# Tuning a minibinder against HldE

The target was the bacterial bifunctional protein HldE.

Target sequence: MTPPLPASPRERIVDLAEAAEFARDRQRRGLRVVFANGCFDVLHAGHVSYLNDARQEGDALIVGINSDRSVREIKGPDRPIVPQEDRAELIAAMEAVDRVVIFDEPTAERCLRTIRPDVHAKGTDYTAETVPEREIARELGIRVAISGAPKTNASKQILRAVREQQTP

Starting binder sequence: MSFEERILKRLRKRAGGNPVLQSLVDFIVPEAEEHGILDNISDKELYEYSKALLKEMGIRDAEEYLDKIFDDDE

The two are predicted to dock like this:
């Protein structure tokens, strides 16, 4: 039997109403709330870069994850590879991420209308002009940010540091 | 079977069908292989590399996840 995973990531997965309440609470304290969204089907470095950069746009980050049904509609019947609850748990495990919501719609418009973040962050595969939610963001006064610029390759630096610790 | 494939198979077995642990294994090992990290790496080096990688990514409680993947069970 596999030992249980830490409970705290799943505690950060909330419904849309709870996410909105979290956003209001932070905003009443003068804090800036960022919303980011995506399928996040198979974890890769671009996802990590996107979310870490998105967090830098404010003081708290809420991430919307497309449900399994929503992913199938967007990407076809062969997707998603990873079920929505597991995708959400991985994203919630990131230090950058304060709350996660799962949504059924193809775009995050309902999330934006309900959460009303200060910033909507999208990945580098979009421009400010191609973000599907750009019109609703303009209507609600939400700033759109493009997050996830390429990062330096740290893997060899990490391995070098590890090997230096293992001095014979 | 390639060195990468052998490591993946071993670590996936330790993940025990847990989808979160599987996802982490499937991220770590190909990332290490892509950057040439797996050549002549010991299990201790791979653990410490994985820990540093997950902490750089900002994964909370990285050691707790990795201990389940790398520790021997009784």

All structures and binding effects described here, however plausible, were computed rather than measured.

## Round 1: Tyr49→Val and Arg60→Tyr

The binder's Tyr49, in helix 3, hydrogen-bonded to target Ser155 and rested against Ile158. Its loop residue Arg60 lay against target Arg12, Ala93, Met94 and Glu95, hydrogen-bonding to the backbone of Ala92, Ala93, Glu95 and Val97.

What Tyr49→Val and Arg60→Tyr did to predicted binding was weaken it severely. No reliable bound structure emerged. Both mutations removed hydrogen-bonding side chains, so either could have been responsible.

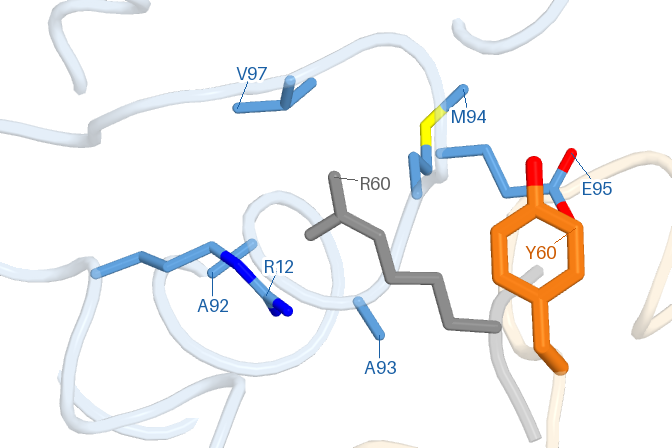
Arg60→Tyr laid onto the earlier design's pose, with the old side chain gray, the new one orange, and target Arg12, Ala92 to Glu95, and Val97 blue. These views use one predicted model apiece and draw its polar contacts as dashes; the text counts only contacts that most of the models share.

## Round 2: Leu21→Phe

Leu21, in the binder's helix 2, had no consistent contact with the target. When Leu21→Phe was introduced, what we saw was looser predicted binding. The variant could not be placed with confidence, so contacts offered no explanation, though a larger ring may have disturbed the binder's own packing.

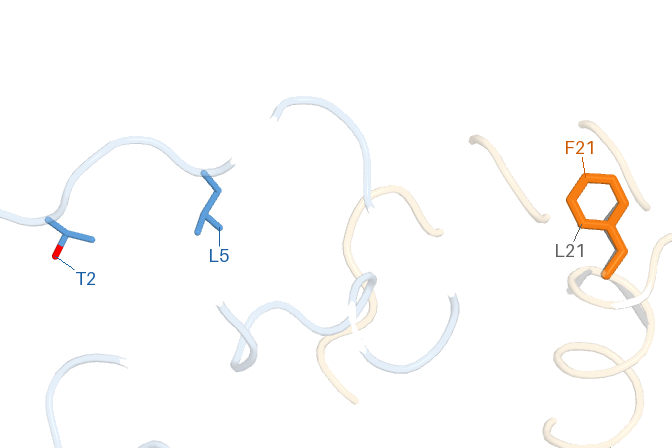
Leu21→Phe, shown with target Thr2 and Leu5.

## Round 3: Glu31→Gln

Farther along helix 2, the binder's Glu31 only grazed target Ser155. The Glu31→Gln variant roughly kept its predicted affinity and was not retained.

Gln31 brushed target Ala45 and Lys151, while contacts elsewhere were both gained and lost. The negative charge appeared to matter little here.

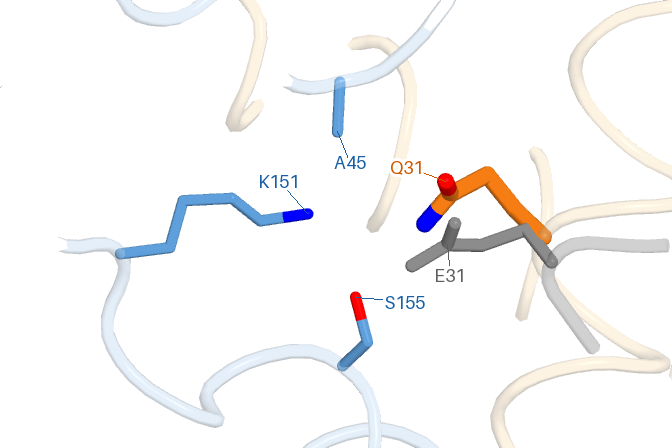
Glu31→Gln with target Ala45, Lys151 and Ser155.

## Round 4: Tyr49→Glu

This mutation replaced only the binder's Tyr49, the partner of target Ser155 and Ile158. In the model, Tyr49→Glu rendered the binder less sticky toward the target.

The bound arrangement was uncertain. Glutamate can accept hydrogen bonds, but its charged end was probably a poor substitute for an aromatic ring beside the target's hydrophobic Ile158.

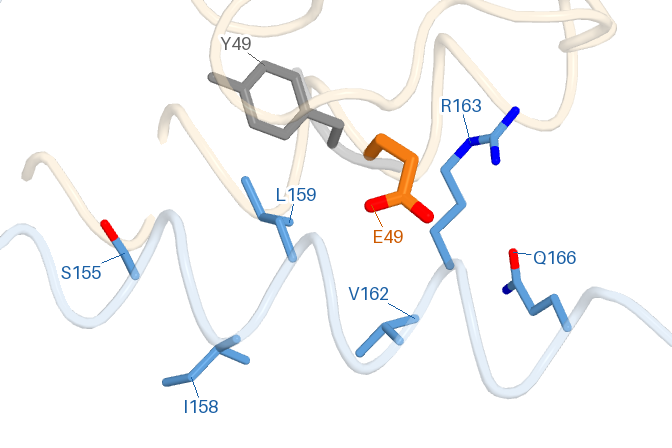
Tyr49→Glu with target residues including Ser155, Ile158 and Leu159.

## Round 5: Val20→Phe

Val20, in the binder's helix 2, nestled against target Asp86, Glu89 and Leu90. Where Val20→Phe was made, computed affinity slipped.

The prediction gave no dependable complex. A plausible reading was that a space suited to compact valine could not hold a phenyl ring.

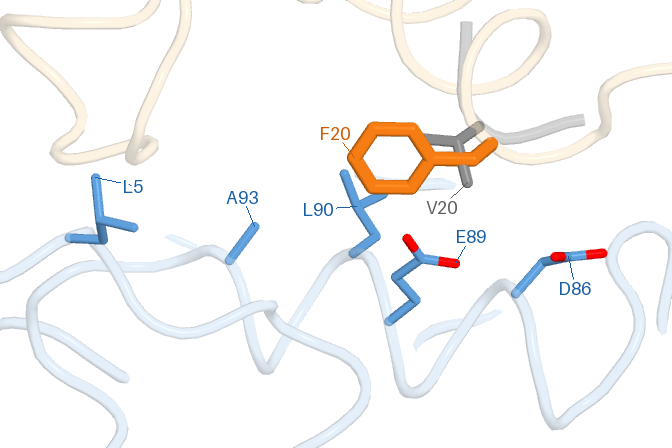
Val20→Phe with target Leu5, Asp86, Glu89, Leu90 and Ala93.

## Round 6: Ile41→Val

The binder's loop residue Ile41 lightly touched target Leu159 and Arg163. Following Ile41→Val, the binder was predicted to hold on about as tightly as the starting sequence, which remained the best design so far.

The shorter valine made no lasting target contact, suggesting that those glancing touches had contributed little.

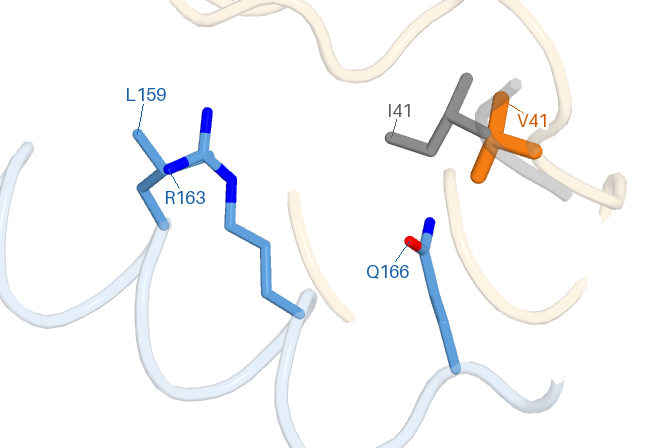
Ile41→Val with target Leu159, Arg163 and Gln166.

## Round 7: Pro19→Met

Pro19, early in the binder's helix 2, leaned on target Asp86 alone. The effect of Pro19→Met was to strengthen predicted binding, and this became the best design so far.

Met19 kept that contact and also reached target Val82 and Pro83. Its long, flexible side chain probably helped by covering this nonpolar patch, even though a hydrogen bond between binder His35 and target Asn153 disappeared.

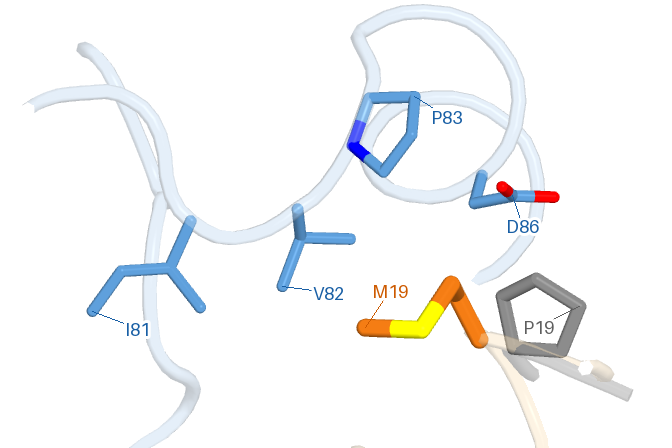
Pro19→Met with target Ile81, Val82, Pro83 and Asp86.

## Round 8: Arg60→His

In the Met19 design, the binder's Arg60 touched target Ala93 and Glu95, hydrogen-bonded to both backbones, and sat close to the positively charged target Arg12. With Arg60→His introduced, we saw much looser modelled binding.

His60 kept the backbone-to-backbone bond with target Ala93 and still touched Glu95, but no longer hydrogen-bonded to it. Binder Met57 also lost its bond to target Asn52. Arginine's reach and hydrogen-bond donors seemed to outweigh any repulsion between like charges.

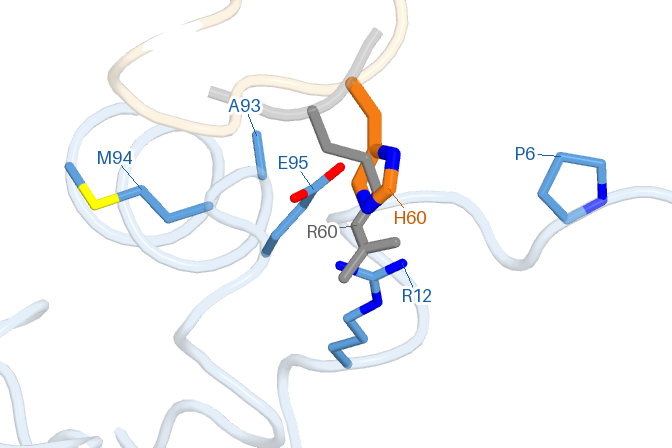
Arg60→His with target Pro6, Arg12, Ala93, Met94 and Glu95.

## Round 9: Met19→Arg and Glu56→Ile

The binder's Met19 covered target Val82, Pro83 and Asp86, while its Glu56, in helix 3, met target Ala154 and Ile158. The variant with Met19→Arg and Glu56→Ile lost a great deal of predicted affinity.

It had no trustworthy placement on the target. Putting a charge on the nonpolar patch may have hurt, but the two mutations' effects could not be separated.

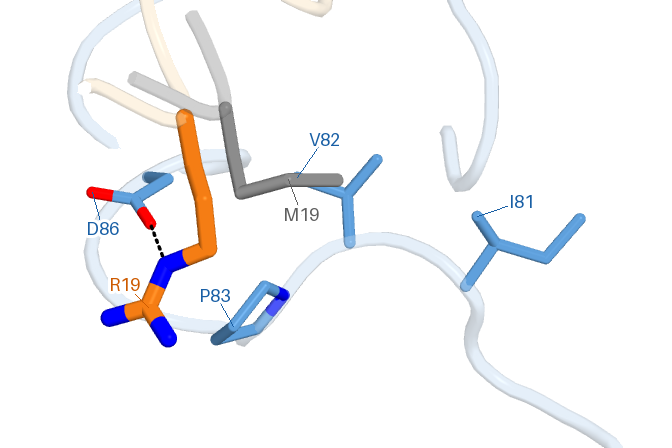
Met19→Arg with target Ile81, Val82, Pro83 and Asp86.

## Round 10: Pro30→Gln

Pro30 sat within the binder's helix 2, without a regular partner on the target. Pro30→Gln made the binder stickier in the prediction, and it joined Met19 in the best design so far.

Gln30 only skimmed target Leu43 and His44, while binder Asn40 gained a backbone hydrogen bond to target Arg163. Proline lacks the amide hydrogen that a regular helix needs, so the benefit may have come from a better-formed helix.

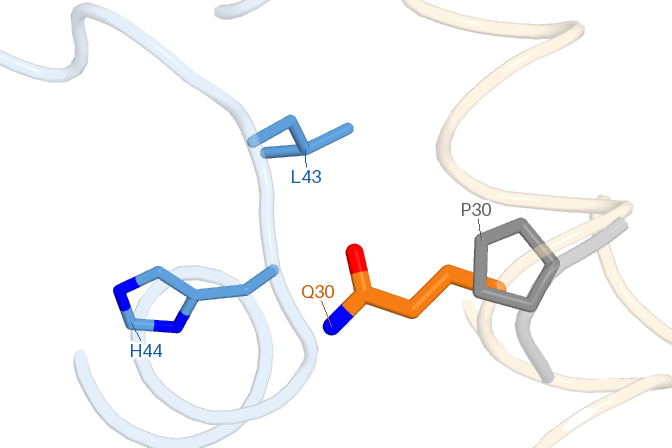
Pro30→Gln with target Leu43 and His44.

## Round 11: His35→Asn

His35, late in the binder's helix 2, lay against target Asn153 and Ser155. Where His35→Asn was made, predicted affinity was essentially preserved, and the mutation was not kept.

Asn35 hydrogen-bonded to target Ser155 and touched Lys156, but binder Ile37 lost its contact with that lysine. The gains and losses may have cancelled.

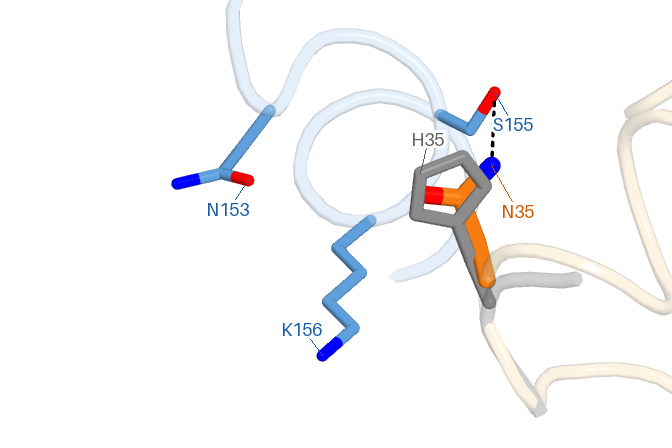
His35→Asn with target Asn153, Ser155 and Lys156.

## Round 12: Leu53→Asn

Leu53, in the binder's helix 3, made only faint contact with target Ile158. Following Leu53→Asn, the binder was expected to bind less tightly than the best design so far.

Asn53 kept the same faint touch. Elsewhere some contacts formed, while binder Met19 lost target Val82. These mixed changes did not clearly explain the result, though a polar side chain may have unsettled hydrophobic packing within the binder.

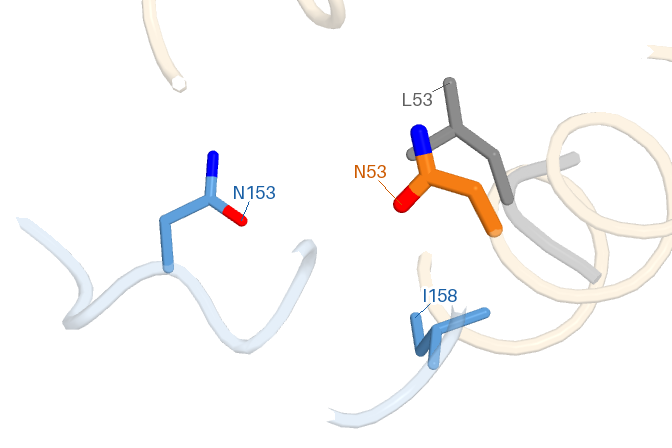
Leu53→Asn with target Asn153 and Ile158.

## Round 13: Tyr49→Trp and Met57→Ile

In the binder's helix 3, Tyr49 engaged target Ser155 and Ile158, and Met57 rested on target Val48 with a backbone hydrogen bond to Asn52. What Tyr49→Trp and Met57→Ile did to computed binding was leave it about as it was, so the pair was set aside.

Trp49 kept tyrosine's packing, added target Leu159 and hydrogen-bonded to the backbone of Ser155. Ile57 reproduced methionine's contacts. Both looked like workable substitutes, although opposing effects could not be excluded.

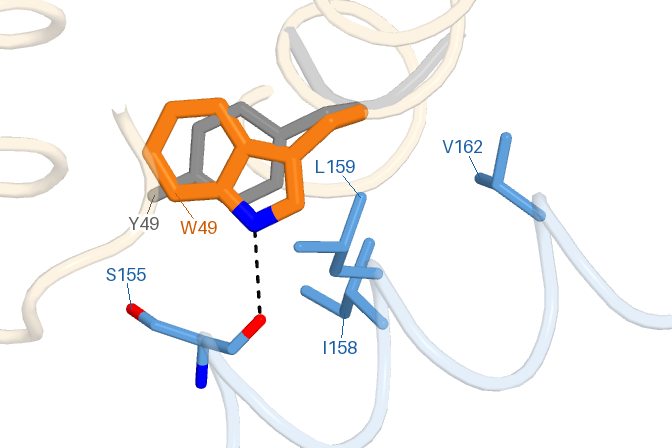
Tyr49→Trp with target Ser155, Ile158, Leu159 and Val162.

## Round 14: Asp39→Asn and Arg60→Ile

Both mutations fell in binder loops. Asp39 just reached target Arg163, while Arg60 hydrogen-bonded along the target backbone at Ala92 to Glu95 and at Val97. Introducing Asp39→Asn with Arg60→Ile gave looser predicted binding.

Asn39 had no persistent target contact. Ile60 still lay against target Ala93, Met94 and Glu95, but of the hydrogen bonds only the backbone link to Ala93 survived. Losing the others was a likely cause, consistent with round 8, though Asp39→Asn may have contributed.

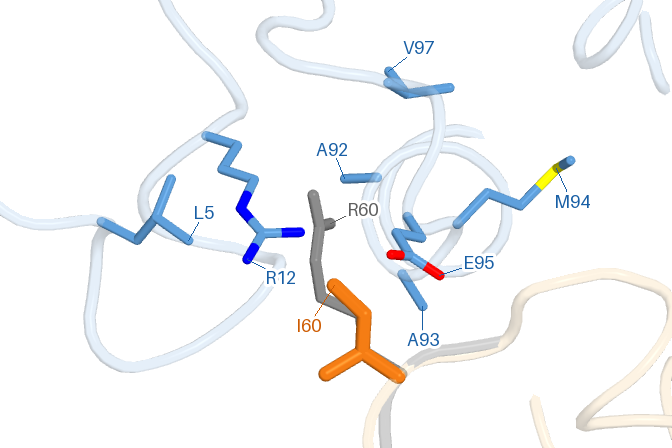
Arg60→Ile with target residues including Arg12, Ala92 to Glu95, and Val97.

## Round 15: His35→Ala and Met57→Ile

The binder's His35 touched target Asn153 and Ser155, and its Met57 engaged target Val48 and Asn52. The variant carrying His35→Ala and Met57→Ile gained predicted affinity, and both mutations were kept.

Ala35 only brushed target Asn153, Ser155 and Lys156, and Ile57 preserved methionine's contacts. Binder Glu31 gained a backbone hydrogen bond to target Asn153. The small alanine may have let that target loop settle closer, but neither mutation was tested alone, so the credit belonged to the pair.

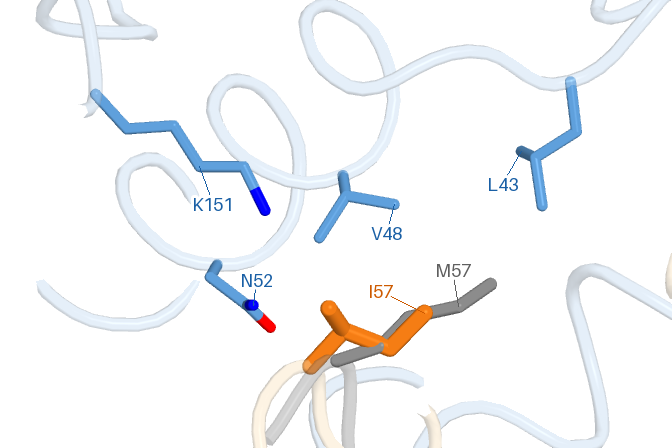
Met57→Ile with target Leu43, Val48, Asn52 and Lys151.

## The final design

The best design overall came from round 15 and carried Pro19→Met, Pro30→Gln, His35→Ala and Met57→Ile. It was predicted to bind far better than the starting binder, with a confidently modelled interface.

Final binder sequence: MSFEERILKRLRKRAGGNMVLQSLVDFIVQEAEEAGILDNISDKELYEYSKALLKEIGIRDAEEYLDKIFDDDE

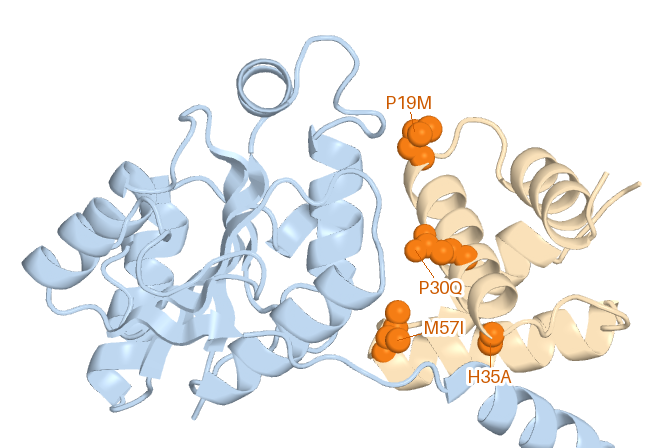
The whole final complex, with the target pale blue, the binder pale orange, and side chains that differ from the start as orange spheres.

## What HldE wants from a binder

The predictions favored arginine at binder position 60, donating hydrogen bonds to the target backbone around Ala92 to Val97. At position 49, they favored an aromatic side chain able to hydrogen-bond with target Ser155 and cover Ile158. Methionine suited position 19, beside target Val82 and Pro83, compact valine suited position 20, and methionine or isoleucine at position 57 covered target Val48.

Away from the main contacts, the predictions preferred glutamine to proline at binder position 30, and favored alanine at 35 when paired with Ile57. The modelled interface also included binder Phe27 against target Leu43, His44 and Val48, and a salt bridge from binder Glu45 to target Arg163, though neither position was varied.

The mutations to avoid, according to the predictions, were phenylalanine at binder position 20 or 21, glutamate at 49, asparagine at 53, and replacements at 60 that gave up arginine's hydrogen bonds.